# A nanobody against a Twortvirinae transcriptional regulator

The surface our nanobody covers is the target's last helix, where charged side chains lie beside methionines, together with a neighbouring loop. The target is a transcriptional regulator from Twortvirinae, possibly just one domain of it.

Here is the target: MKRMEFEKGESTKQAVEKAVEKYLAKQDRLVPVKEAYEVLSQTNATVARMTYEGFEKIAREQLTEHAMKYM

And here is the starting nanobody: QVQLVESGGGSVQAGGSLRLSCAASGSTLDPDAMGWFRQAPGKEREGVAALLVSTGRTYYADSVKGRFTVSLDNAKNTVYLQMNSLKPEDTALYYCAAFDYSSGRPIGQEAWNYWGQGTQVTVSA

Predicted starting complex, target first:
Amino acid sequence: MKRMEFEKGESTKQAVEKAVEKYLAKQDRLVPVKEAYEVLSQTNATVARMTYEGFEKIAREQLTEHAMKYM
Amino acid sequence: QVQLVESGGGSVQAGGSLRLSCAASGSTLDPDAMGWFRQAPGKEREGVAALLVSTGRTYYADSVKGRFTVSLDNAKNTVYLQMNSLKPEDTALYYCAAFDYSSGRPIGQEAWNYWGQGTQVTVSA
Repeated sequence: MKRMEFEKGESTKQAVEKAVEKYLAKQDRLVPVKEAYEVLSQTNATVARMTYEGFEKIAREQLTEHAMKYM
Repeated sequence: QVQLVESGGGSVQAGGSLRLSCAASGSTLDPDAMGWFRQAPGKEREGVAALLVSTGRTYYADSVKGRFTVSLDNAKNTVYLQMNSLKPEDTALYYCAAFDYSSGRPIGQEAWNYWGQGTQVTVSA
């Protein structure tokens, strides 16, 4: 069902959160927010359209939660 | 000017309990996480417990899981560490710390950028 494959409903926030979650699942260390942005802005269309500040505001909670694992 | 002040340390016998408090003072502290670290003589400082301020989710070192509980009183900007079933190996200087992305510090080892002076906990056999 090709029409159903293009269903709109994913917000910018949801897209960023998914990208960050997927990226962090591959990491076994505390990840600098600037490093995450540099990688994701080159590999994810939604993040590529964002400023660093916009990315950080959305990703901040996920990155902080990830960092707690490596305190 | 952010100040973290720990209190509640002391001496107890093994099996005892203590409750540490960490009060944050200053005009604008809005941390992403609050946490407790400890350092025993001759050892590296280690993380003990942390709390994510936005959700209340908690994180614990394996050595303290089930015995220690971290909590936060947002109204008083105070974080607590309830320590139960204390063991001699819990003897250390306990530090409160705050994690704050907005401080401009890089993520990683230096992300905990506000520290208290520490409170001593001594557990006798």

Numbering runs sequentially along each chain, without an antibody scheme. All structures and binding outcomes here are computed rather than measured, so they may be mistaken.

At the outset, the binder's CDR1 meets target R60, T64 and M68, its CDR2 follows the helix from E61 towards M71, and its CDR3 spans helix and loop. Each variant edits the binder, starting from the best design so far.

## T55->A + F99->Y

Predicted engagement of the target by this variant stays about the same. Binder Y99 rests against target T64 and A67 as phenylalanine does, suggesting room for a hydroxyl, while A55 gives up only a glancing contact with target E61. We keep neither edit.

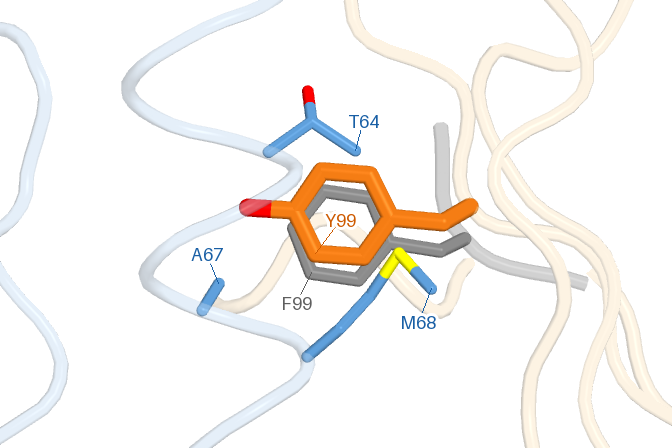
F99->Y, with the old side chain gray, the new one orange, and target T64, A67 and M68 blue. Here and below, any dashes link polar atoms that lie close in one sampled model; the text follows the consensus of the predictions, so the two can differ.

## A50->I

Carrying A50->I, the binder is predicted to interact more weakly than the starting design. In CDR2, A50 nestles against target M68 and M71. The variant cannot be placed reliably, but a branched side chain plausibly crowds those methionines.

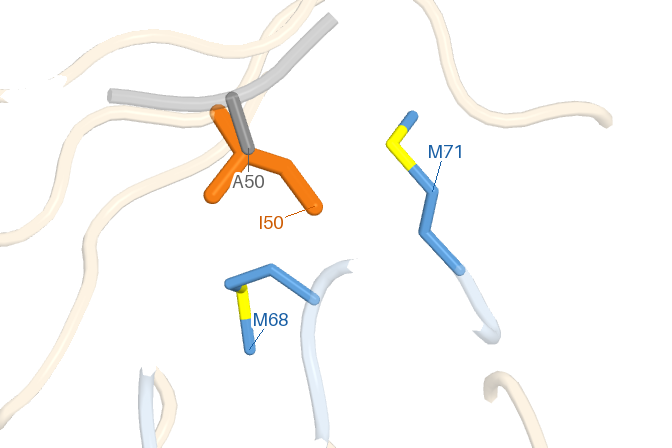
A50->I beside target M68 and M71.

## D32->S + G108->R

In this model, the pair appears to leave the binder worse at binding. In CDR1, D32 forms a salt bridge with target R60, which neutral serine cannot replace, while G108 in CDR3 only grazes target L30. The new arrangement is uncertain, and either edit could be responsible.

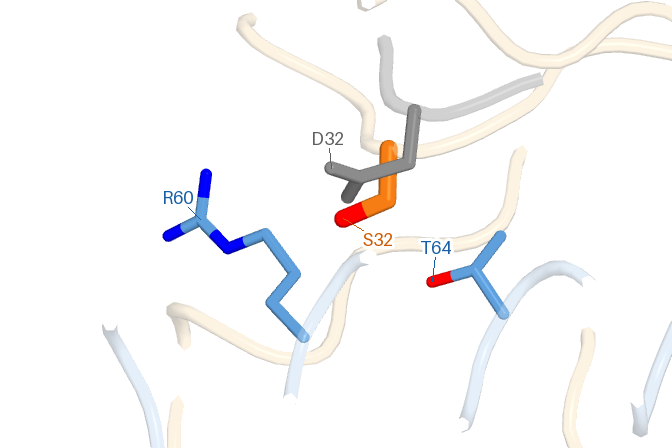
D32->S beside target R60 and T64.

## D32->K

Modelled engagement wanes with D32->K. No dependable structure emerges, but lysine replaces the acidic partner of target R60 with a positive charge, probably turning attraction into repulsion.

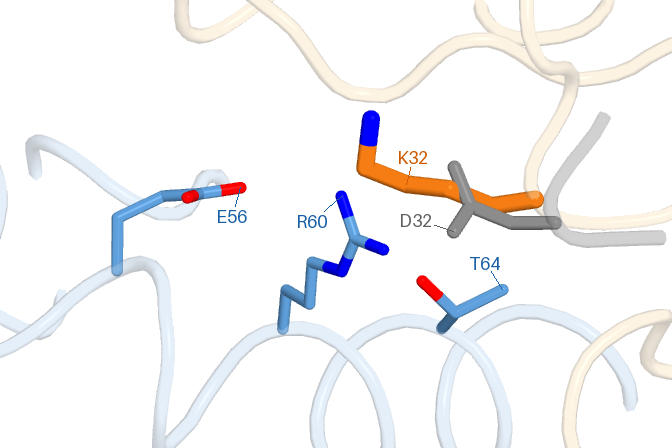
D32->K with target E56, R60 and T64.

## Y101->R + I107->G

With these CDR3 edits, the computed interaction roughly matches that of the starting design. Binder R101 retains tyrosine's packing on target V33 and R60 but loses L63. G107 gives up isoleucine's contacts with target L30 and P32 and merely brushes K34. The contacts don't explain why these losses cost so little, and we stay with the starting design.

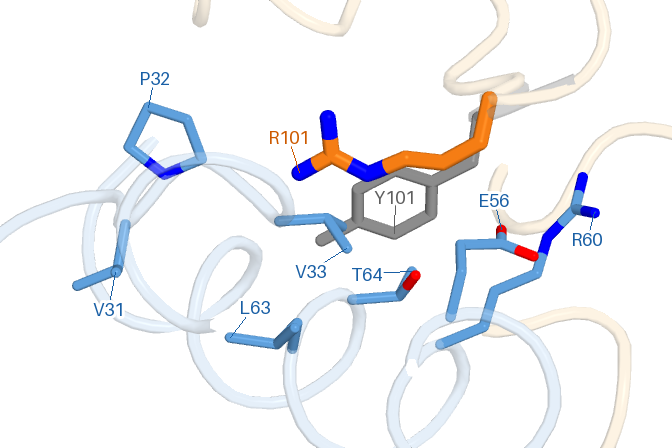
Y101->R among target residues including V33, R60 and L63.

## G104->R

In this model, G104->R appears to make the nanobody a better binder. Neither glycine nor arginine at this CDR3 position touches the target steadily, so direct contacts offer no explanation. We carry R104 forward.

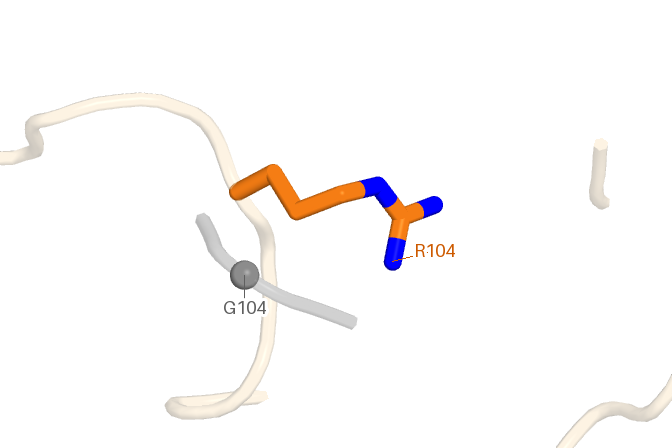
G104->R, with no target residue near enough to draw.

## F99->Q + Q109->L

Predicted engagement falls sharply with this pair. In the best design so far, F99 lies against target L30, T64, A67 and M68, whereas binder Q109 just skims L30. Putting a polar amide on that largely nonpolar patch may be costly, but the edits are not separated and the variant's placement is unreliable.

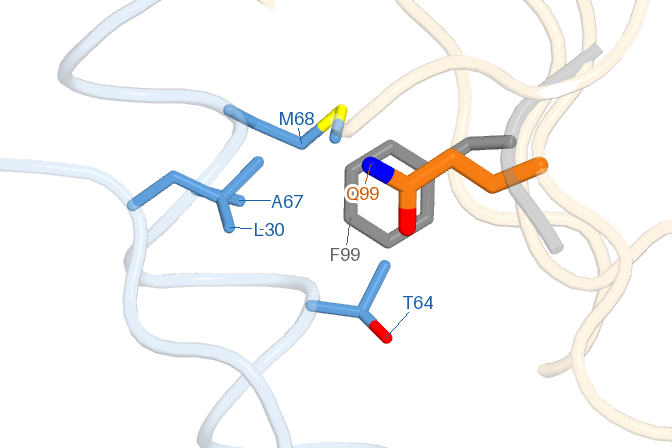
F99->Q, laid onto the earlier design's pose, with target L30, T64, A67 and M68.

## Y101->S

Carrying Y101->S, the binder is expected to bind about as well as the best design so far. Its tyrosine hydrogen-bonds to the backbone of target V31 and L63 and packs between loop and helix, an area serine hardly reaches. The binder shifts, however, and gains contacts that may offset its losses, including its L52 with target M68 and its R104 with target P32. The edit is not kept.

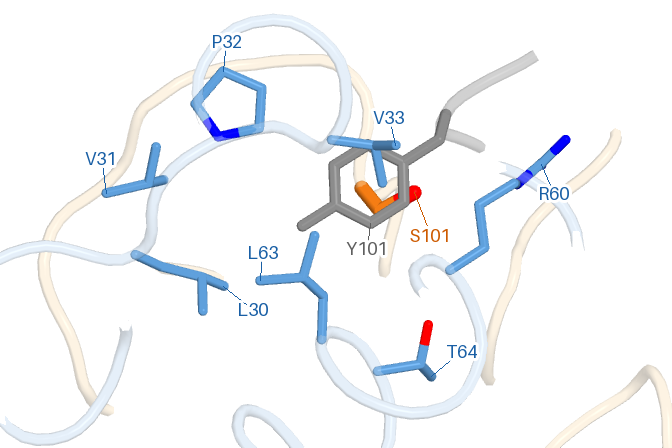
Y101->S with target residues including V31, P32, R60 and L63.

## D32->A

In this model, D32->A appears to leave binding far worse. Alanine cannot supply aspartate's salt bridge to target R60 and offers less to pack against T64. The variant has no trustworthy structure, but together with serine and lysine it suggests that the acid matters.

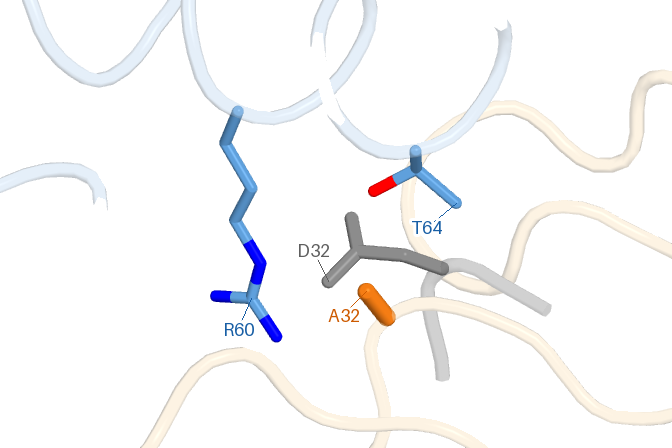
D32->A beside target R60 and T64.

## Y101->W

Computed engagement intensifies with Y101->W. Tryptophan keeps the packing on target P32, V33, R60, L63 and T64, adds L30, and trades tyrosine's backbone hydrogen bonds for a bond to T64. Since serine does about as well as tyrosine, the gain may come from the particular reach of the larger indole ring. We keep W101.

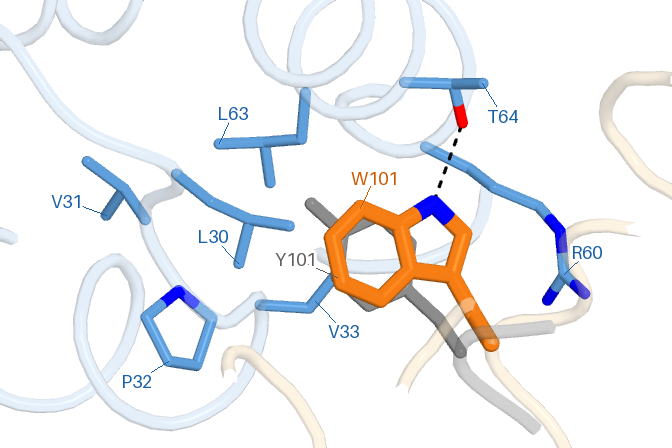
Y101->W with target residues including L30, P32, R60 and T64.

## A50->E

With A50->E, the predicted interaction is far weaker than that of the best design so far. Where the variant sits is unclear, but glutamate would bring bulk and charge to alanine's place against target M68 and M71. Like isoleucine, it points to a tight space.

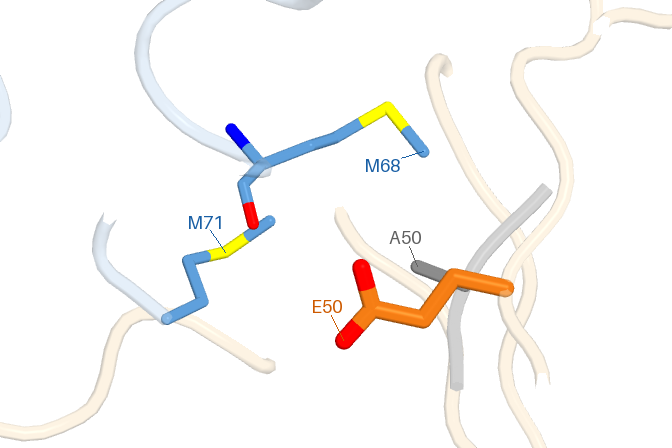
A50->E beside target M68 and M71.

## L52->R + D100->G

In this model, the pair appears to make binding much worse. In CDR2, L52 lies on target T64 and E65; arginine keeps T64, loses E65 and gains a salt bridge to E61. In CDR3, glycine removes D100's salt bridge to target R60. The new bridge apparently fails to compensate, though we cannot divide the blame.

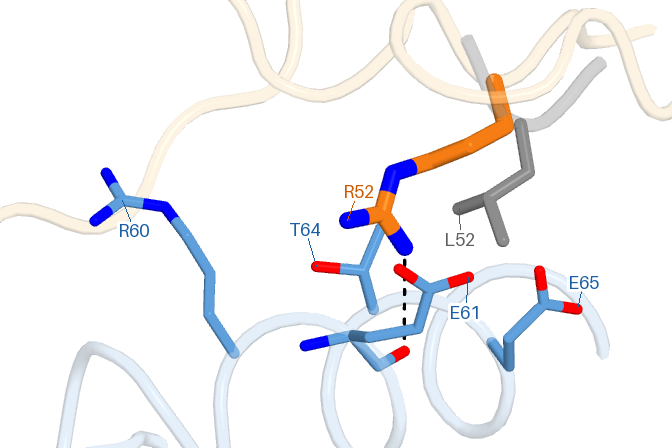
L52->R with target R60, E61, T64 and E65.

## T55->A + Y59->N

Predicted engagement strengthens with these CDR2 edits. Binder position 55 grazes target E61 before and after. N59 gives up tyrosine's hydrogen bond and packing with target E65, stays on M68 and reaches K69.

Nearby, binder L52 gains target E61 and M68, and binder R57 adds a salt bridge to E61, although binder F99 and W112 lose M68. CDR2 may be settling more favorably along the helix. Credit belongs to the pair, and both edits go forward.

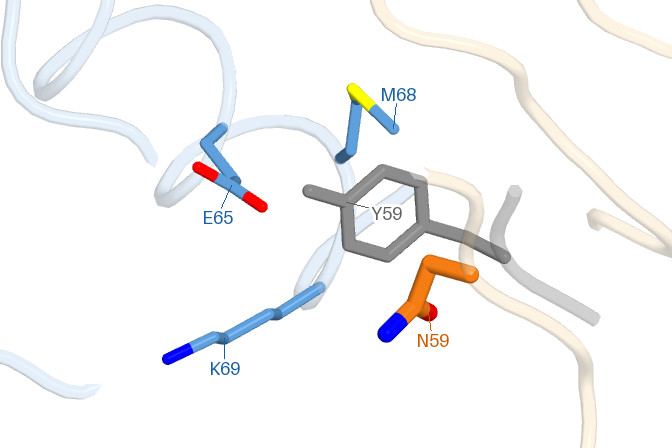
Y59->N with target E65, M68 and K69.

## A50->I + F99->D

Carrying both edits, the binder has a far weaker computed interaction than the best design so far, and no reliable placement. Isoleucine alone is already unfavorable beside target M68 and M71. Aspartate may add to the cost by replacing a ring on target L30, T64 and A67 with a charge.

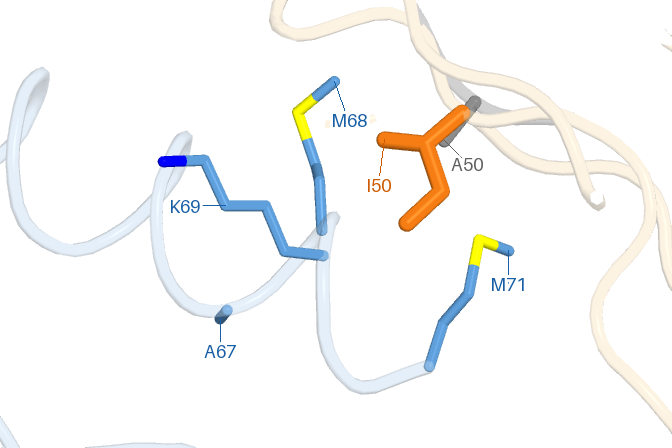
A50->I, laid onto the earlier design's pose, with target A67, M68, K69 and M71.

## A111->V

In this model, A111->V appears to leave the nanobody far worse at binding. This CDR3 alanine only brushes target L30, which does not explain so large an effect. Valine may disturb the binder's loop, but we have no dependable structure to check.

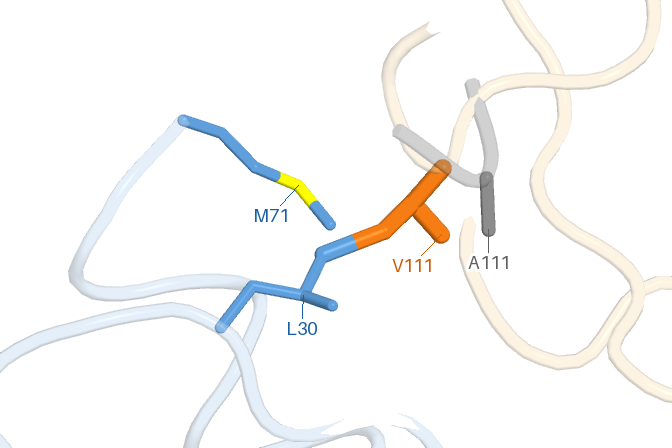
A111->V with target L30 and M71.

## A55->T + W101->Y

Modelled engagement wanes with these two reversions. Binder Y101 loses target L30, P32 and the hydrogen bond to T64, bonding to the V31 backbone instead. Position 55 still skims target E61, but binder L52 and R57 lose their contacts with it. The result fits tryptophan's earlier advantage, though threonine may contribute.

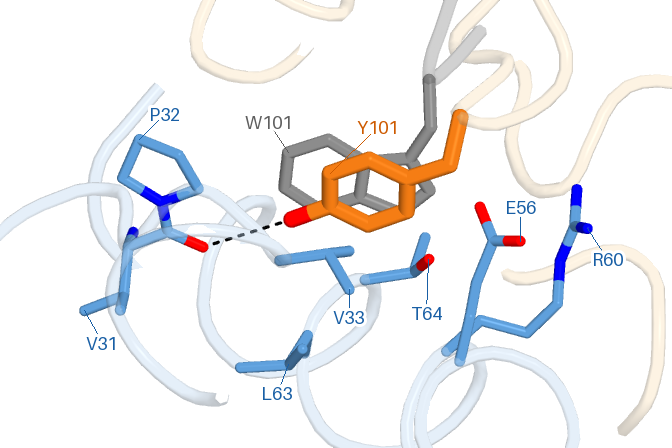
W101->Y with target residues including V31, P32, R60 and T64.

## W101->L

With W101->L, the expected interaction is weaker than that of the best design so far. Leucine holds target L30 and V33 but loses P32, R60, L63 and T64, apparently too small to span loop and helix. Meanwhile, binder R104 gains a hydrogen bond to target Q27 but approaches the like charge of R29.

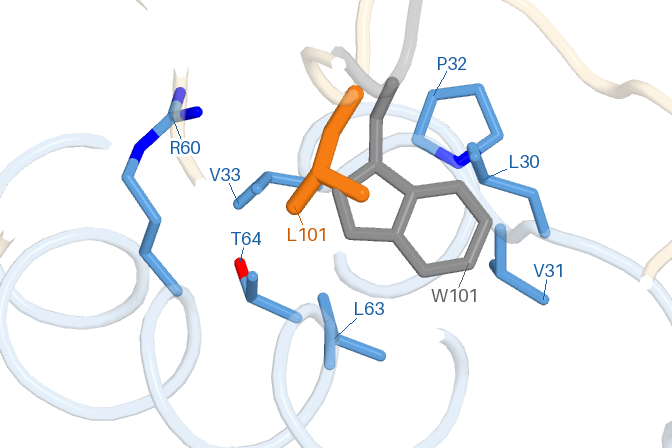
W101->L, with the old binder laid onto the new pose, near target L30, V33, R60 and T64.

## F99->V + E110->R

In this model, these CDR3 edits appear to weaken binding greatly. Binder F99 rests on target L30, T64 and A67, and binder E110 grazes L30; neither replacement keeps a steady contact. Binder W101 also loses L30. Valine is probably too short, but the charge reversal could matter too.

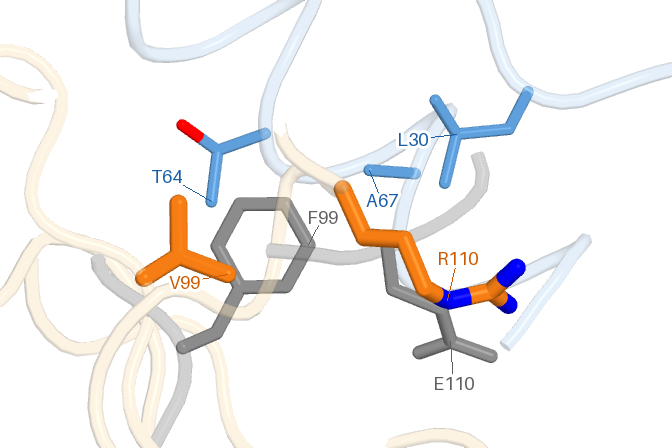
F99->V + E110->R with target L30, T64 and A67.

## T55->A + Y59->N + Y101->W + G104->R

These four edits give the best design overall, predicted to bind far better than the start, with a confidently modelled interface.

Here is its sequence: QVQLVESGGGSVQAGGSLRLSCAASGSTLDPDAMGWFRQAPGKEREGVAALLVSAGRTNYADSVKGRFTVSLDNAKNTVYLQMNSLKPEDTALYYCAAFDWSSRRPIGQEAWNYWGQGTQVTVSA

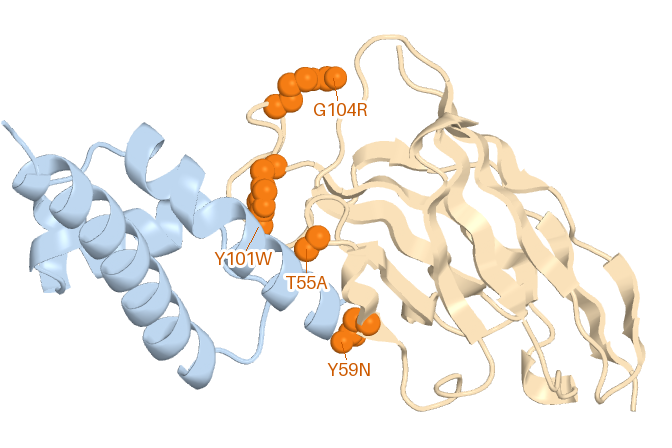
The whole final complex, with the target pale blue, the binder pale orange, and side chains that differ from the start as orange spheres.

So what does this target want? Around its R60, the predictions favor acidic partners: binder D32 and, less certainly, D100, which changes only in a pair. Between its loop and helix, they favor tryptophan at binder 101. An aromatic ring at binder 99 seems to suit target T64 and A67, although every edit there has a companion.

Against target M68 and M71, the predictions favor a small alanine at binder 50, with binder A33, F37 and W112 completing the nonpolar surface. Along the helix, binder L52 supplies packing, and S54 and R57 offer polar partners to the target's glutamates. Binder A55 and N59 are favored together, and R104 is favored for reasons the contacts don't reveal.

Finally, the predictions argue against removing the binder's acid at 32, adding bulk or charge at 50, enlarging 111 to valine and, more tentatively, giving up the ring at 99.